# Substitutions in a minibinder against an HTH luxR-type domain-containing protein

The target is an HTH luxR-type domain-containing protein from Bacteroidota, or possibly one domain of it.

Target sequence: MEKNKNHTITEREKEVISLIYKGLKYSEIAGCLNISPATVRKHTENIYKKLSAHNKIEAIHKCIEKKIIKI

Starting binder sequence: QHFLEDSFKVLVKIEEIPGSERLTEKLLRAMYIYGNKSDEDEPSERTKRIIRAYRNLITELSRIVSKGEFDLKEIEKLLDNFLNLAQ

The two are predicted to dock like this:
């Protein structure tokens, strides 16, 4: 039941934020993952909510701090 | 062009310096500006100049941090020059 708080970044969400980190636009991410741009946007919204991030720079920064993205 | 990746590599290096919060805040502002401008589908000539200036900024910062030379005054001057240009 605690998983209903949606604080855990899913594997698909990790794929999306990693491609954002690499500089791909949503349409390019959609093509890479063979999903719709609307689905990419939904994943991104969920990522930002889970990280309490307001933009992609903040989201990526938090992912690096949490070791979700390794540099 | 992997400037976003290079940007975060520079940021992490600067964050290792005690008392670097002012510099990291300035770099995060520059990165935010770059992220927005690079997302534009049909960038203006001013936007293209900002993007090019950002590329030069990160290239120079990367050089500074890769040599282990942390001249904080030089880093701040480069950041301020970019932020002033991008206003």
């Amino acid at each position: 039941m605690e998983k209903n708080k949606n604080h855990t970044i899913t594997e698909r969400e990790k794929e999306v934020i990693s491609l954002i980190y690499k500089g791909l636009k949503y349409s390019e991410i959609a093509g890479c993952l063979n999903i719709s741009p609307a689905t990419v946007r939904k994943h991104t919204e969920n990522i930002y909510k889970k990280l309490s991030a307001h933009n992609k720079i903040e989201a990526i920064h938090k992912c690096i701090e949490k070791k979700i993205i390794k540099i | 062009q992997h400037f976003l990746e290079d940007s975060f590599k520079v940021l992490v290096k600067i964050e290792e310096i005690p008392g670097s919060e002012r510099l990291t805040e300035k770099l995060l502002r520059a990165m935010y500006i770059y992220g927005n401008k690079s997302d534009e589908d049909e960038p203006s000539e001013r936007t293209k100049r900002i993007i090019r200036a950002y590329r030069n900024l990160i290239t120079e910062l990367s050089r500074i941090v890769s040599k282990g030379e942390f001249d904080l005054k030089e880093i701040e001057k480069l950041l301020d020059n970019f932020l002033n240009l991008a206003q």

Every structure and every effect on binding described here comes from computational prediction, not measurement.

## Leu23Val

Q: Binder Leu23, in helix 2, has no steady contact with the target. How does valine there compare with the starting design, our first baseline?

A: Predicted affinity is higher, and this variant becomes the baseline. Val23 has no steady target contact either, so the contacts do not explain the gain.

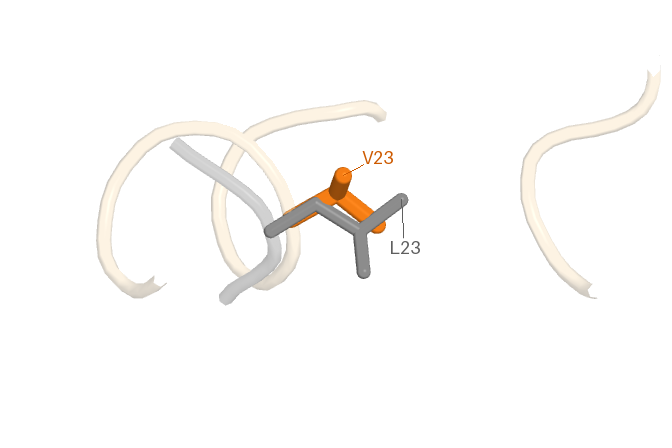
Leu23Val, with the old side chain gray and the new one orange; target residues, otherwise blue, are too distant to appear. These views use one predicted model apiece and draw its polar contacts as dashes; the discussion ignores those that don't recur across predictions.

## Leu4Ile

Q: Binder Leu4, in helix 1, rests against target Tyr21 and Ile60. What happens with its isomer, isoleucine?

A: The modelled interaction gets weaker. Ile4 keeps target Tyr21 but trades Ile60 for Lys56. Elsewhere, binder Tyr32 gains contact with target Ile57, while binder Glu15 loses its hydrogen bond to target His61 and its proximity to like-charged Glu65. Branching nearer the backbone may fit this site less well.

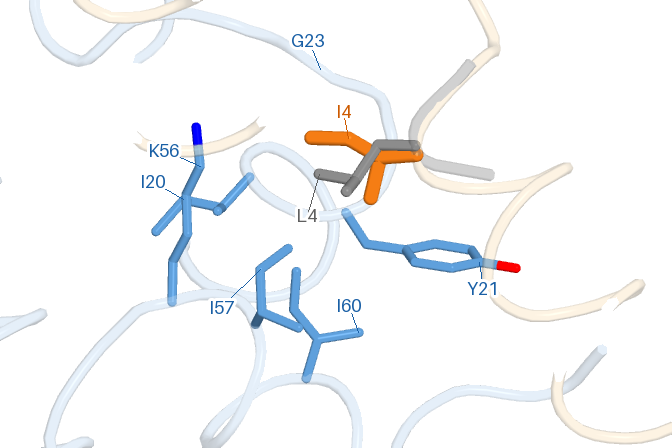
Leu4Ile among target Tyr21, Lys56 and Ile60.

## Phe8Trp

Q: In helix 1, binder Phe8 nestles among target Tyr21, Ile57, Ile60, His61 and Ile64. How does tryptophan fare?

A: It is disfavored by the calculation. Trp8 touches the same residues, and binder Tyr32 picks up target Ile57. Phenylalanine probably already fills this largely hydrophobic site, leaving little room for a larger ring system.

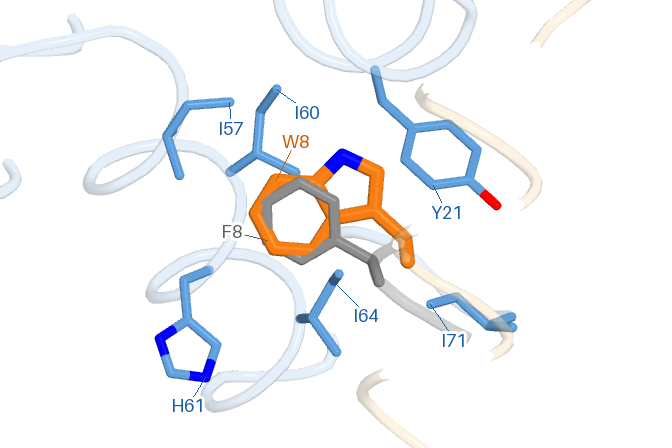
Phe8Trp with target Tyr21, Ile57, Ile60, His61 and Ile64.

## Lys9Met

Q: Binder Lys9, in helix 1, only grazes target Tyr21 and Ile71. What does uncharged methionine do?

A: Predicted affinity is essentially unchanged, and the baseline keeps lysine. Met9 brushes only target Ile71, suggesting that the charge matters little at this marginal contact.

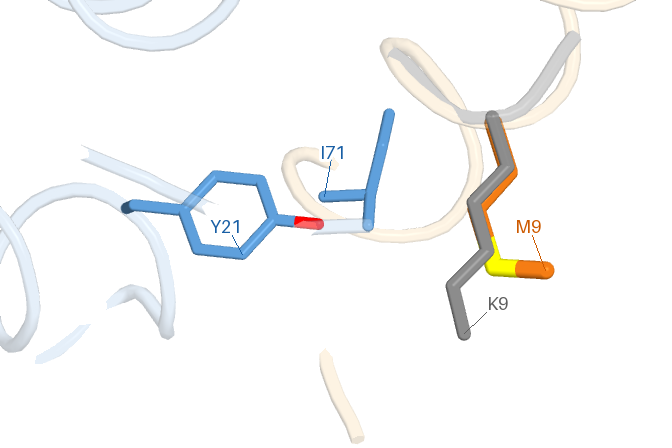
Lys9Met near target Tyr21 and Ile71.

## Glu5Asp

Q: Binder Glu5, in helix 1, lies against target Tyr21 and Lys22. What follows from shortening it to aspartate?

A: This variant is expected to be a much weaker binder. Asp5 touches and hydrogen-bonds to target Tyr21 but no longer reaches Lys22. Since the charge is preserved, side-chain length appears to matter.

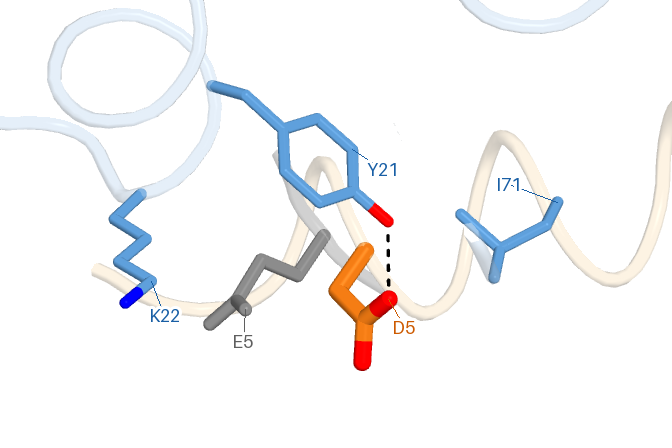
Glu5Asp beside target Tyr21, Lys22 and Ile71.

## Glu5Leu

Q: What if binder Glu5, in contact with target Tyr21 and Lys22, becomes hydrophobic leucine?

A: Predicted affinity is lower. Leu5 retains target Tyr21 and loses Lys22. A branched, nonpolar side chain may lack the reach and polar tip that suit this pair.

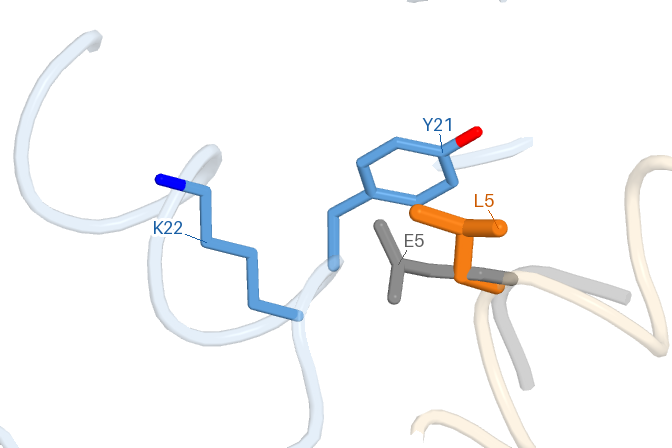
Glu5Leu beside target Tyr21 and Lys22.

## Leu4Tyr

Q: Binder Leu4 offers an aliphatic surface to target Tyr21 and Ile60. How does tyrosine compare?

A: By the model, the variant is less likely to bind. Tyr4 touches target Tyr21, Gly23, Lys56 and Ile57 and hydrogen-bonds to Lys56, but gives up Ile60. The added contacts apparently do not make up for leucine's fit.

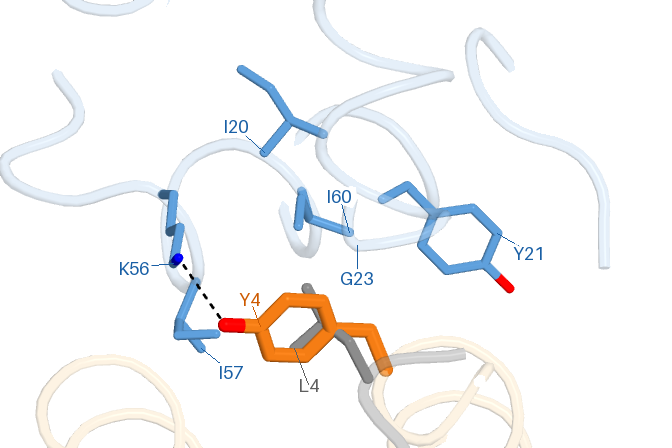
Leu4Tyr with target Tyr21, Gly23, Lys56, Ile57 and Ile60.

## Asp39Tyr

Q: Binder Asp39, in helix 2, forms a salt bridge with target Lys56. What is the effect of tyrosine here?

A: The calculation strongly disfavors it. The model cannot place this variant on the target with confidence, so its contacts are unknown. Losing the charge pair is a likely cause, though the added bulk could also contribute.

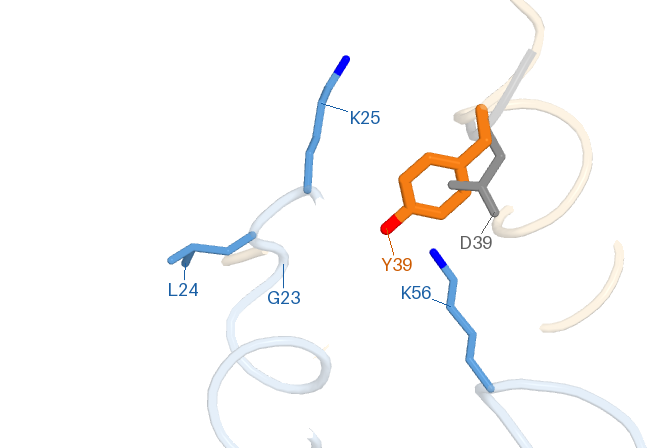
Asp39Tyr, laid onto the baseline's pose, near target Gly23, Leu24, Lys25 and Lys56.

## Leu4Trp

Q: Suppose binder Leu4, next to target Tyr21 and Ile60, becomes tryptophan. What does the model predict?

A: The modelled interaction gets much weaker. Trp4 meets target Tyr21, Lys56 and Ile57. Binder Lys9 gains target Ile71, binder Leu28 loses target His61, and binder Glu15 is no longer near target Glu65, hinting that the bulky ring shifts the interface. Isoleucine, tyrosine and tryptophan all exchange target Ile60 for Lys56, possibly a sign of poorer fit.

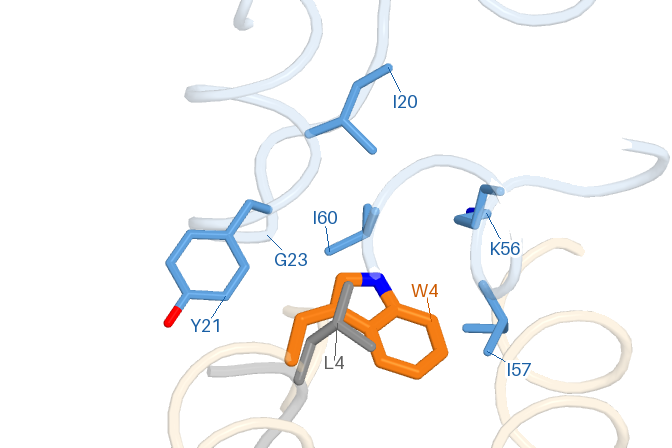
Leu4Trp with target Tyr21, Lys56, Ile57 and Ile60.

## Gly35Trp

Q: Binder Gly35, in helix 2, makes only glancing contact with target Lys56. What comes of placing tryptophan there?

A: A weaker binder is expected. Trp35 reaches target Ile20, Lys56, Ile57 and Ile60, and binder Tyr32 also meets target Ile57. These gains do not explain the result; perhaps glycine allows a close approach that the large ring disturbs.

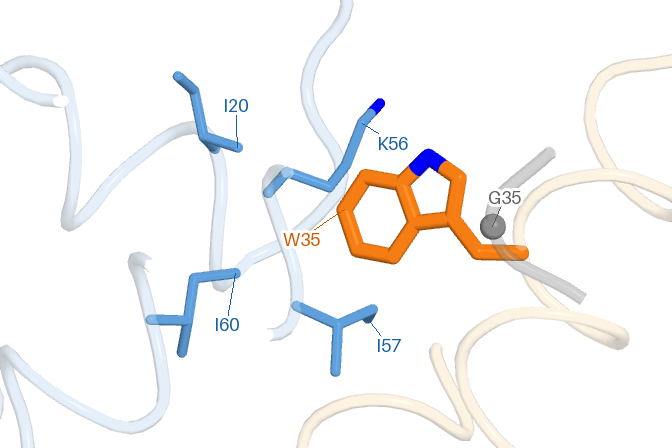
Gly35Trp among target Ile20, Lys56, Ile57 and Ile60.

## Gln1Arg

Q: Gln1, in the binder's N-terminal loop, lightly brushes target Lys22. How does arginine perform?

A: The modelled interaction stays about as strong, and the substitution is not kept. Arg1 forms a salt bridge with target Glu28, but such a pair may be worth little at a chain end that is probably mobile and exposed to water.

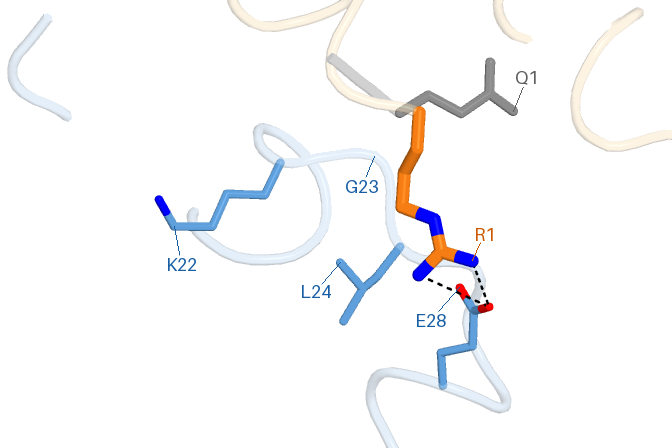
Gln1Arg near target Lys22, Gly23, Leu24 and Glu28.

## Gln1Thr

Q: What if binder Gln1, with its faint contact to target Lys22, becomes the smaller threonine?

A: The calculation has no clear preference, so glutamine stays. Thr1 just skims target Lys22 and Gly23, consistent with a position that contributes little.

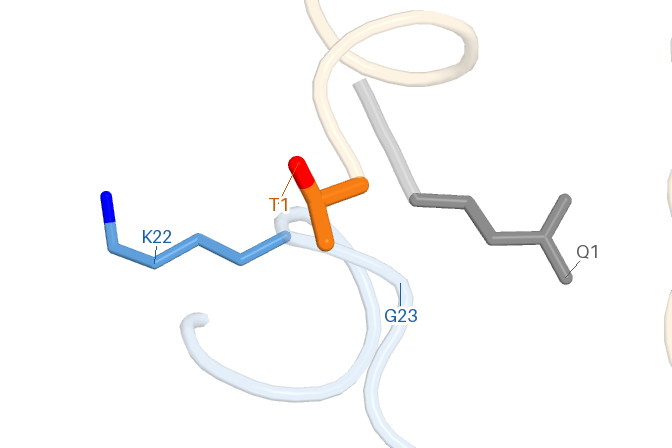
Gln1Thr near target Lys22 and Gly23.

## Leu11Ile

Q: Binder Leu11, in helix 1, sits against target His61. What does isoleucine do at this position?

A: Predicted affinity is about the same, and leucine is retained. Ile11 makes only slight contact with target His61, so close packing from this position seems dispensable.

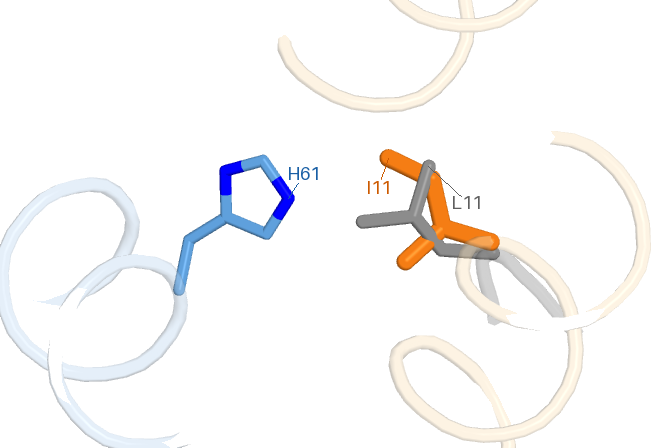
Leu11Ile beside target His61.

## Glu5Phe

Q: Binder Glu5 spans target Tyr21 and Lys22. How does aromatic phenylalanine fare in its place?

A: The variant is far less likely to bind, by the model. Phe5 touches both residues, and binder Lys9 gains target Ile71, so the contacts alone do not account for the drop. A rigid, nonpolar ring may be a poor replacement for a flexible, polar side chain.

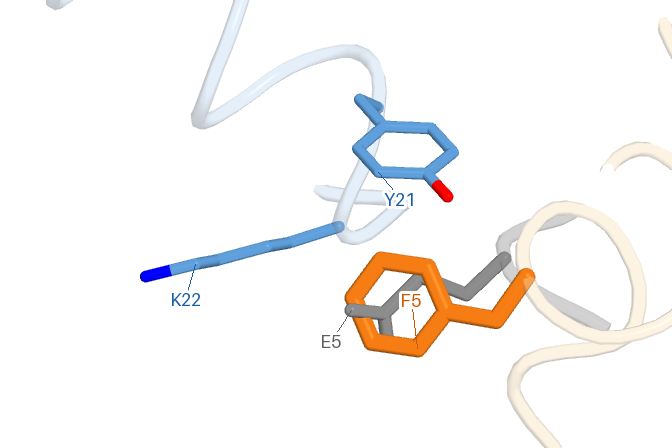
Glu5Phe with target Tyr21 and Lys22.

## Glu5Gln

Q: Glutamine resembles binder Glu5 in shape but is neutral. What happens when it takes that place against target Tyr21 and Lys22?

A: It is expected to bind about equally well, and the baseline keeps glutamate. Gln5 preserves both contacts. Together with the aspartate, leucine and phenylalanine variants, this suggests that length and a polar tip matter more than charge.

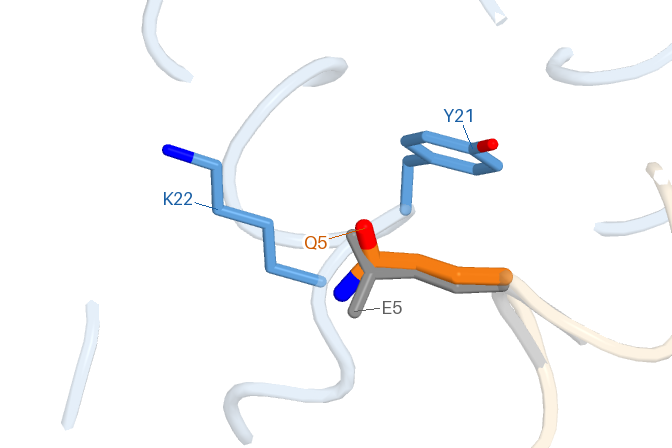
Glu5Gln with target Tyr21 and Lys22.

## Tyr32Glu

Q: Binder Tyr32, in helix 2, leans on target Asn55. What results from substituting glutamate?

A: The modelled interaction gets stronger, and the substitution joins the baseline. Glu32 hydrogen-bonds to target Asn55 and lies against both Asn55 and Ile57. The hydrogen bond, for which a carboxylate is a good acceptor, is the likelier source of the gain, since contact with target Ile57 from this position also appears in several disfavored variants.

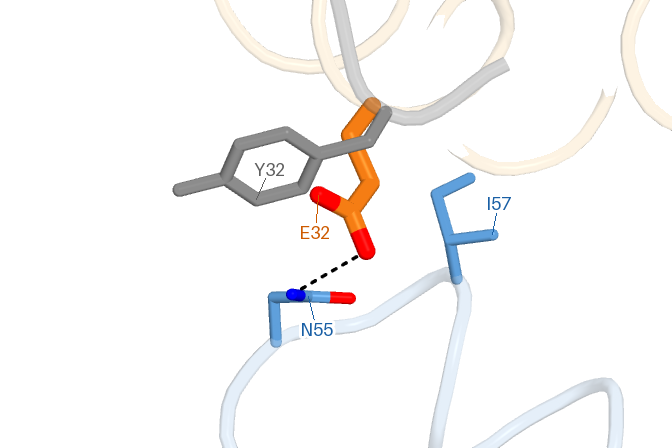
Tyr32Glu beside target Asn55 and Ile57.

## Leu23Val with Tyr32Glu

The best design overall carries Leu23Val and Tyr32Glu. Its predicted affinity is much higher than that of the starting design, and its interface is modelled with confidence.

Final binder sequence: QHFLEDSFKVLVKIEEIPGSERVTEKLLRAMEIYGNKSDEDEPSERTKRIIRAYRNLITELSRIVSKGEFDLKEIEKLLDNFLNLAQ

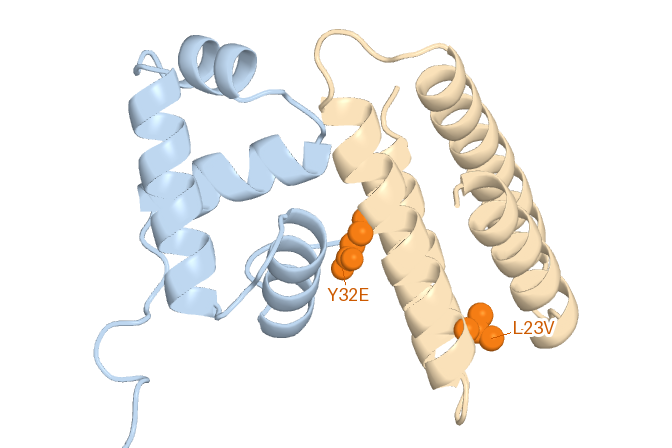
The final complex, with the target pale blue, the binder pale orange, and the Leu23Val and Tyr32Glu side chains as orange spheres.

## What this target wants from a binder

The predictions favor a closely fitted hydrophobic center. Binder Phe8 occupies the patch formed by target Tyr21, Ile57, Ile60, His61 and Ile64, and is preferred to tryptophan. Leucine is the best residue tried at binder position 4, although in the final design it touches only target Tyr21, so contact with Ile60 may not be the whole reason. Binder Met31 meets target Ile57, while binder Leu28 and the hydrogen-bonding Glu15 engage target His61; these positions remain untested.

Around that center, the calculation favors polar side chains on the binder: glutamate or glutamine at position 5 for target Tyr21 and Lys22, glutamate at 32 for target Asn55, and aspartate at 39 for target Lys56. Away from the interface, valine is preferred to leucine at binder position 23. Positions 1, 9 and 11 tolerate the substitutions tried.

The predictions argue against tryptophan at binder positions 4, 8 and 35, isoleucine or tyrosine at 4, a shorter or nonpolar residue at 5, and tyrosine in place of the salt bridge at 39. On this target, extra contacts alone are a poor guide to predicted affinity.